# Designing a minibinder for a YdhG-like protein

The binder covers a surface of strands and loops, mixing aromatic and charged side chains, on a YdhG-like domain-containing protein from Betaproteobacteria. All structures and binding outcomes here are computer predictions rather than measurements.

Target sequence: MQDERIAALLQDISLSSDRLYAIVHAVRRMVLATGDDVTEQVKYGGILFGAPQPFCGVFAYASHVSIEFSHGASLPDEFGLLEGKGKLRRHLKLHGVDDIGTRQLGHYVSLAYASAKP

Starting binder, 93 residues: GILDKAIDKADGNFDAYYFLQHLKRKLAGNEDASEEEYANAIRDILKTNDPEDVIEVGKSILHLFDEDDEYYKEAKELAELVLKLAEEELAKQ

Folding the sequences together gives this model.
Amino acid sequence: MQDERIAALLQDISLSSDRLYAIVHAVRRMVLATGDDVTEQVKYGGILFGAPQPFCGVFAYASHVSIEFSHGASLPDEFGLLEGKGKLRRHLKLHGVDDIGTRQLGHYVSLAYASAKP
Amino acid sequence: GILDKAIDKADGNFDAYYFLQHLKRKLAGNEDASEEEYANAIRDILKTNDPEDVIEVGKSILHLFDEDDEYYKEAKELAELVLKLAEEELAKQ
């Protein structure tokens, strides 16, 4: 069920933009590699990742991919790269695969994953 | 417009925020779309999301606004449409 929804979402992104697909695919692989207990589900046009509590999501928009941290305001922001003005939510915008490294995505994902653990 | 305002108010309400963003995308940002265009977009969302979750989103939308908010009438109409369509989808199961 969720595997089929994930595949359908990725196919839809691929048909609309090779660039956005490459980013979502790379982000998904990175987040799944963070821990054996990471789960994924499609919601509202994106992929939500949990362990088991949701800790981030990846959403392809028209011109960029957004990595969303629902409680991003509570994460240490060592590099000052988290974006967003909400009380709780923060995000990172990626326009290319290289942004995964230059925007320190692995760092923030690891922090969010750790905060989701009991 | 109503979607941008509701999105701003939905901070911390995970499902409502992402539902509204997805709805705005399906409308190509045209918040002044017809009721039928809104309904079609919501039906598309219901194809890949559980109607029980969407019902909770509809309830959440209404609670984002005080009755004296300038967008309250639009928020109520949106919430009622979301609830109507999600409840119809649930009834088909």

The binder's second helix lies against target K43, Y44, L48, F59 and E68, and the loop before it meets target G86 to R89. Each round makes swaps in the best design so far and is compared with it.

## Round 1: F14D

Judged against the starting design, the F14D variant's predicted hold is much firmer. On helix 2, phenylalanine rests against target L48 and S70. Aspartate instead hydrogen-bonds to S70 and forms a salt bridge with target R89, while binder Y18 picks up L48. Charge pairing apparently suits this spot better than a greasy ring. F14D is carried forward.

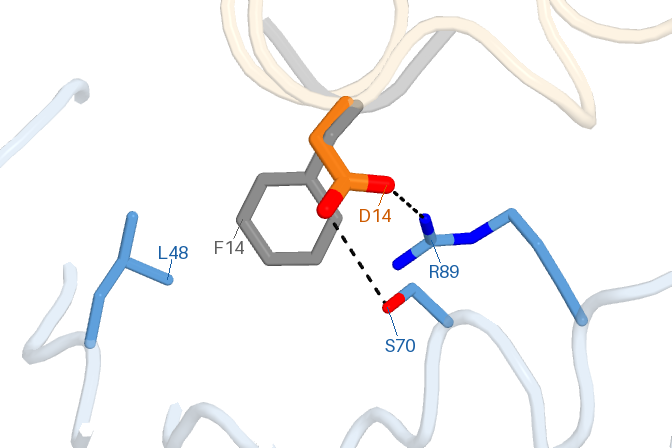
F14D beside target L48, S70 and R89, with the old side chain gray, the new one orange and target residues blue. The close-ups each come from a single predicted structure, whose polar contacts are dashed; the text follows the consensus of the predictions, so the two can differ.

## Round 2: F19S+R25K

According to the prediction, F19S+R25K makes the binder worse at holding the target. Both sit on helix 2. Serine still touches target Y44, while lysine trades contact with target Y61 for a hydrogen bond to the target's A60 backbone. Less surface against the tyrosines may explain the loss, and the pair is dropped.

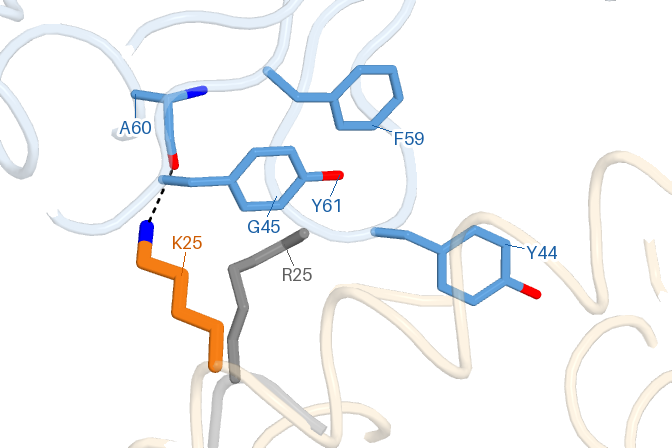
R25K near target F59, A60 and Y61.

## Round 3: D11P+F19M

For D11P+F19M, the computed verdict is a large loss. Methionine keeps the contact with target Y44. In the binder's loop, D11 hydrogen-bonds to the backbone of target K87, L88 and R89, and proline keeps only a bond from its own backbone to R89. That lost grip is the likelier cause.

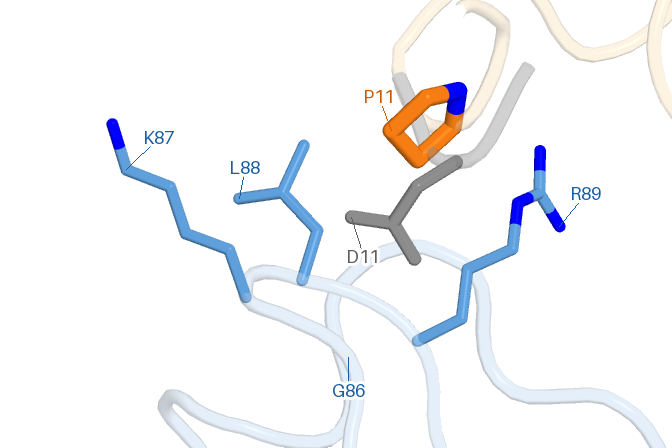
D11P at the target loop from G86 to R89.

## Round 4: D14T+D53S

Introduce D14T+D53S and what you get is a steep decline in predicted binding. Threonine hydrogen-bonds to target R89 but gives up the salt bridge and the bond to target S70. On helix 4, serine loses the salt bridge to target K43. Removing either negative charge could be responsible.

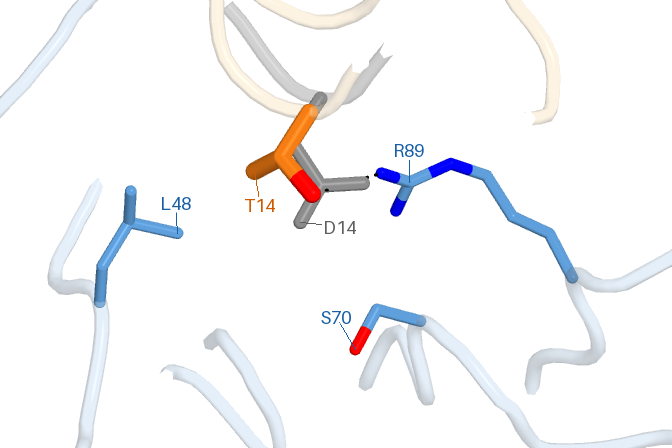
D14T with target L48, S70 and R89.

## Round 5: I45F+N49H

Our model suggests that I45F+N49H greatly hinders recognition of the target. Phenylalanine on helix 3 touches target Y44, as isoleucine does. In the following loop, histidine loses asparagine's hydrogen bond to the Y44 backbone, and salt bridges to target R5 and K43 also disappear. The larger rings may crowd this region.

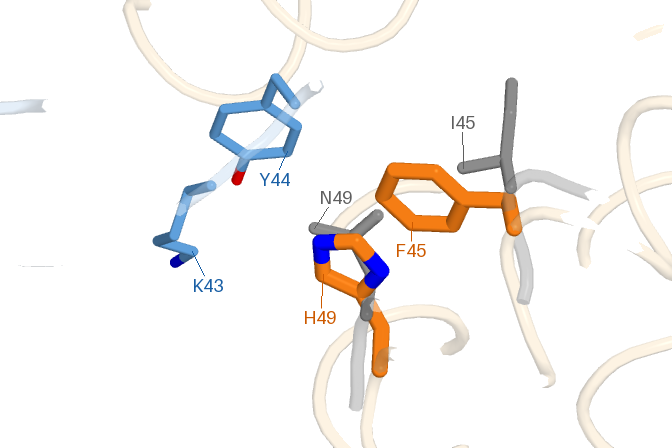
I45F and N49H near target K43 and Y44.

## Round 6: N30D+E37D

For N30D+E37D, the predicted call is essentially no difference. Neither position, one in a loop and one on helix 3, contacts the target steadily before or after. The pair is not kept.

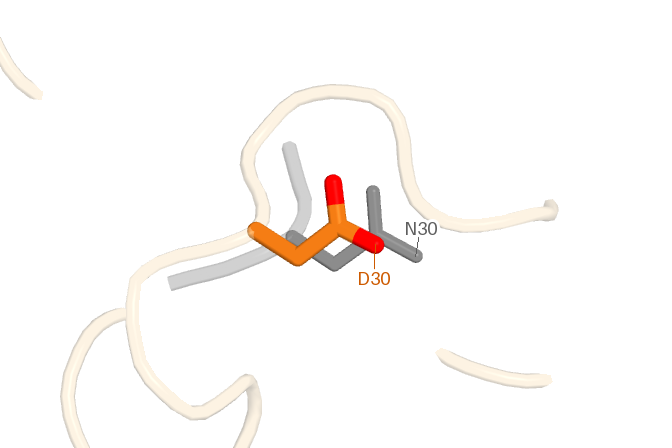
N30D, with no target residue close enough to draw.

## Round 7: G1N

Judged against the best design so far, the G1N variant's modelled hold is neither firmer nor looser. The binder's first residue makes no lasting target contact in either form, and glycine stays.

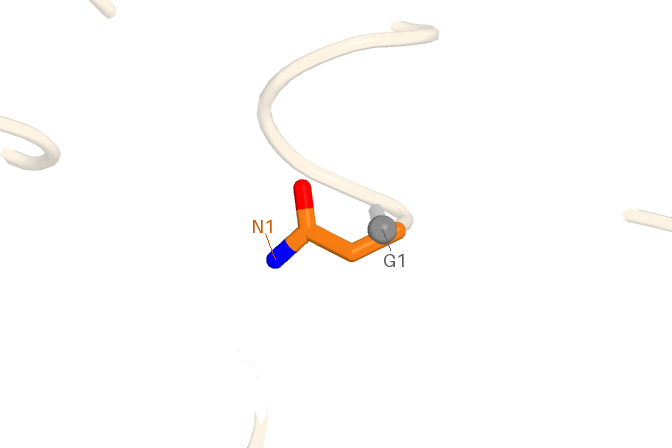
G1N, with no target residue near enough to show.

## Round 8: D15Q+F19Y

According to the prediction, D15Q+F19Y makes the binder much worse at holding the target. Beforehand, D15 forms a salt bridge with target K43, and F19 leans on target Y44. The variant cannot be placed reliably, so its contacts are unknown. Losing the charge is plausible as a cause, but the added hydroxyl could matter too.

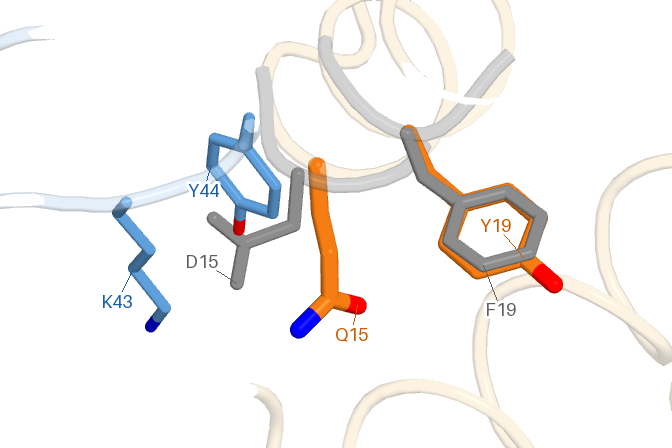
D15Q and F19Y with target K43 and Y44.

## Round 9: R25F+V57S

The computed verdict on R25F+V57S is a large gain. Arginine touches target Y61, whereas phenylalanine covers both Y61 and A62. On helix 4, valine only grazes target Y44, whereas serine hydrogen-bonds to it. Binder Y17 also gains a hydrogen bond to target E68. Better nonpolar cover and a new polar partner could each help, and both swaps are carried forward.

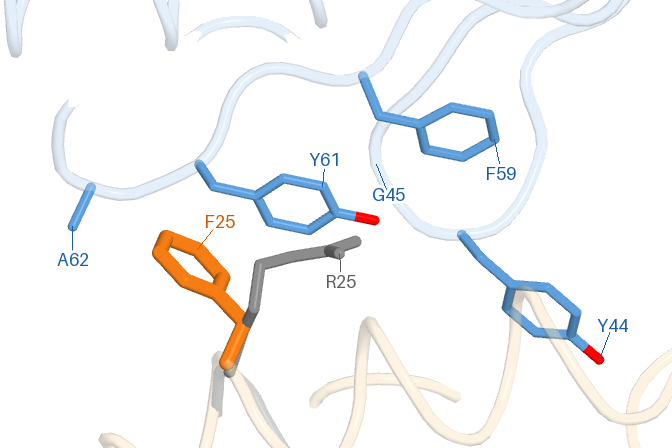
R25F near target Y44, Y61 and A62.

## Round 10: G12D+F25R

Introduce G12D+F25R and predicted binding falls sharply. The restored arginine hydrogen-bonds to target Y61 and the Y44 backbone but loses target A62, and binder Y17 lets go of target E68. This fits a preference for phenylalanine, although aspartate may also strain the loop at position 12, where it only brushes target L88.

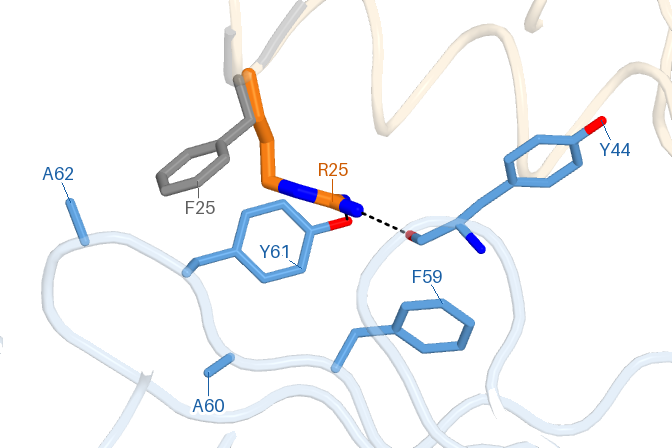
F25R with target Y44, Y61 and A62.

## Round 11: V54I

Our model suggests that V54I strongly hinders recognition. Both side chains reach from helix 4 to target Y44, and a distant bond from the binder's D11 backbone to target R89 disappears. The contacts do not explain so large an effect, though there may be no room for another carbon.

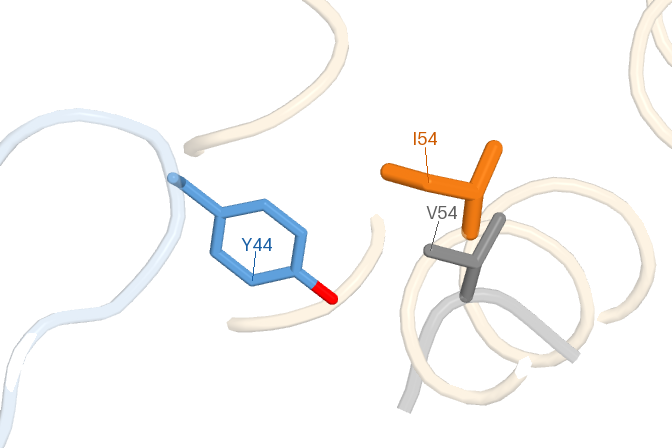
V54I beside target Y44.

## Round 12: D11V

For D11V, the predicted call is far worse. Valine's side chain cannot replace aspartate's hydrogen bonds to the backbone of target K87 to R89, and the model finds no dependable placement for the binder. This lone swap shows that position 11 matters in its own right.

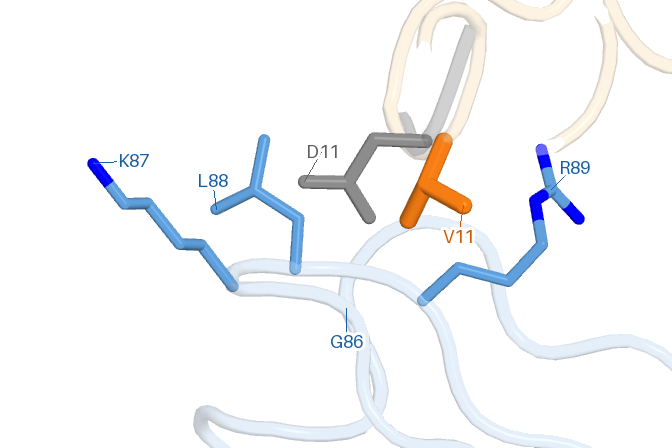
D11V, laid onto the earlier design's pose, near target G86 to R89.

## Round 13: Y18L

Against the best design so far, the Y18L variant's predicted hold is looser. From helix 2, tyrosine touches target Y44, L48, F59 and E68 and hydrogen-bonds to target R89. Leucine retains only L48 and F59. The site seems to reward both the ring's reach and its hydroxyl.

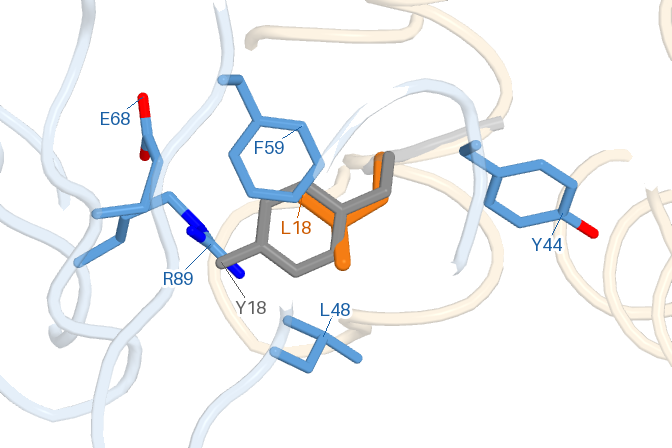
Y18L among target Y44, L48, F59, E68 and R89.

## Round 14: D11N+D50S

According to the prediction, D11N+D50S makes the binder worse at holding the target. Asparagine keeps a hydrogen bond to the target's L88 backbone but loses those to the K87 and R89 backbone, perhaps because an amide accepts bonds less well than a carboxylate. Loop residue 50 also loses its salt bridge to target R5, so the blame cannot be divided.

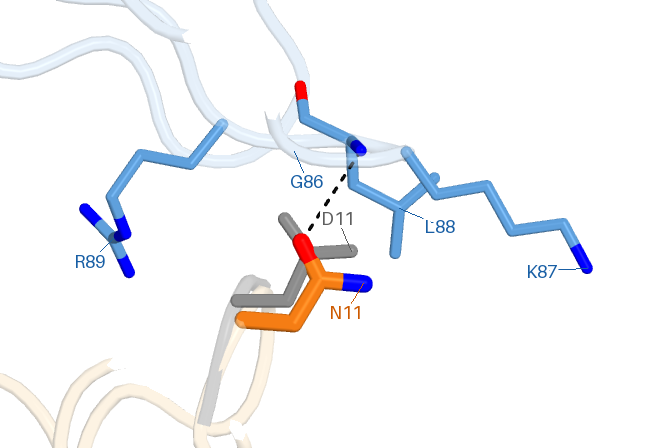
D11N at target G86, K87, L88 and R89.

## Round 15: D69N+K73E

The computed verdict on D69N+K73E is neutral. These positions, in a loop and on helix 5, have no steady target partner before or after, which probably explains why their charges matter little. The pair is left behind.

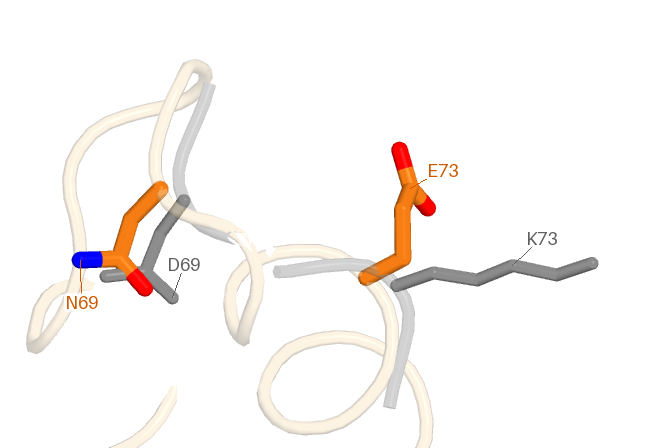
D69N and K73E, with no target residue within drawing range.

## Round 16: Y17W+D50F

Introduce Y17W+D50F and the result is a decline in predicted binding. Tryptophan on helix 2 still lies against target E68 and R89 but loses tyrosine's hydrogen bond to E68. Phenylalanine replaces the salt bridge to target R5 with contact against target M1 and R5. Extra bulk apparently fails to repay the lost polar interactions.

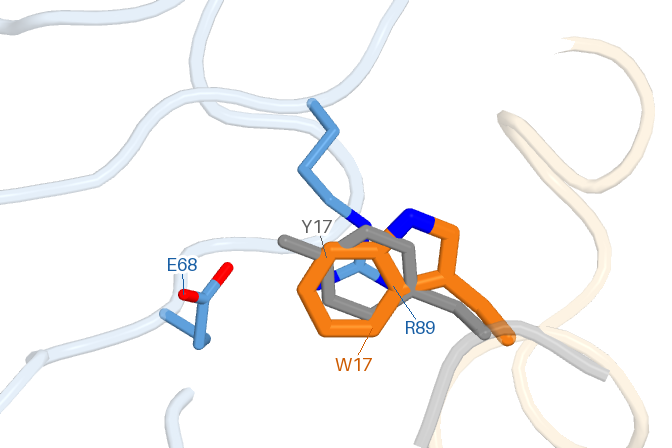
Y17W beside target E68 and R89.

## Round 17: N49L

Our model suggests that N49L severely hinders recognition. Leucine touches target Y44 and G45 but cannot make asparagine's hydrogen bond to the Y44 backbone, and binder D15 loses its salt bridge to target K43. Histidine loses the same backbone bond in round 5, suggesting that it helps position the binder.

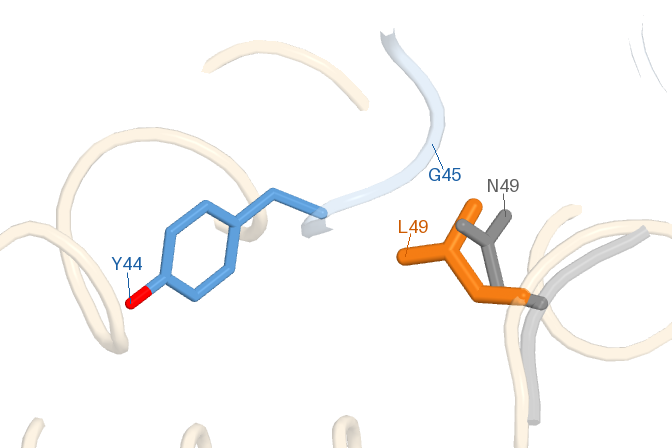
N49L near target Y44 and G45, with the old binder laid onto the new pose.

## What this target wants

The best design overall is F14D+R25F+V57S, from round 9. It is predicted to bind far better than the start, with a confidently modelled interface.

Final binder: GILDKAIDKADGNDDAYYFLQHLKFKLAGNEDASEEEYANAIRDILKTNDPEDVIESGKSILHLFDEDDEYYKEAKELAELVLKLAEEELAKQ

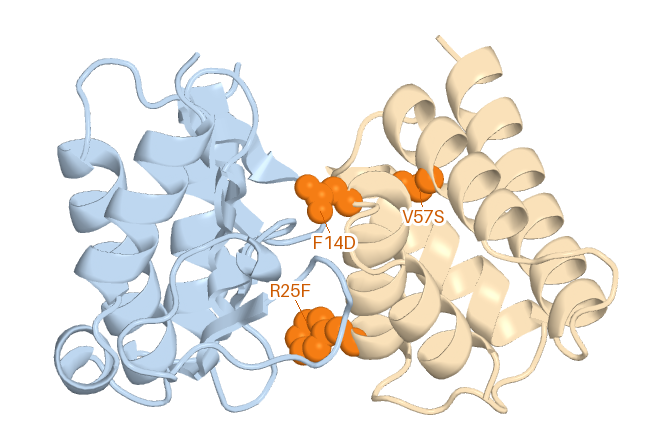
The final complex, with the target pale blue, the binder pale orange and side chains changed from the start as orange spheres.

The predictions favor aspartates at binder positions 11 and 14, the first holding the backbone of target K87 to R89 and the second pairing with the R89 side chain. They also favor Y18, spanning the nonpolar patch at target L48 and F59.

Around target Y44, the predictions favor a close fit: binder N49 bonded to its backbone and the compact V54 alongside. Binder F19, H22 and I45 complete the enclosure.

Other preferences rest on paired swaps and are less certain. They are binder F25 over target Y61 and A62, S57 bonded to target Y44, Y17 bonded to target E68, and acidic D15, D50 and D53 near target K43 and R5.

The predictions argue against removing interface carboxylates, replacing backbone-binding side chains with nonpolar ones, or adding bulk beside target Y44. The swaps tried away from the interface make little predicted difference.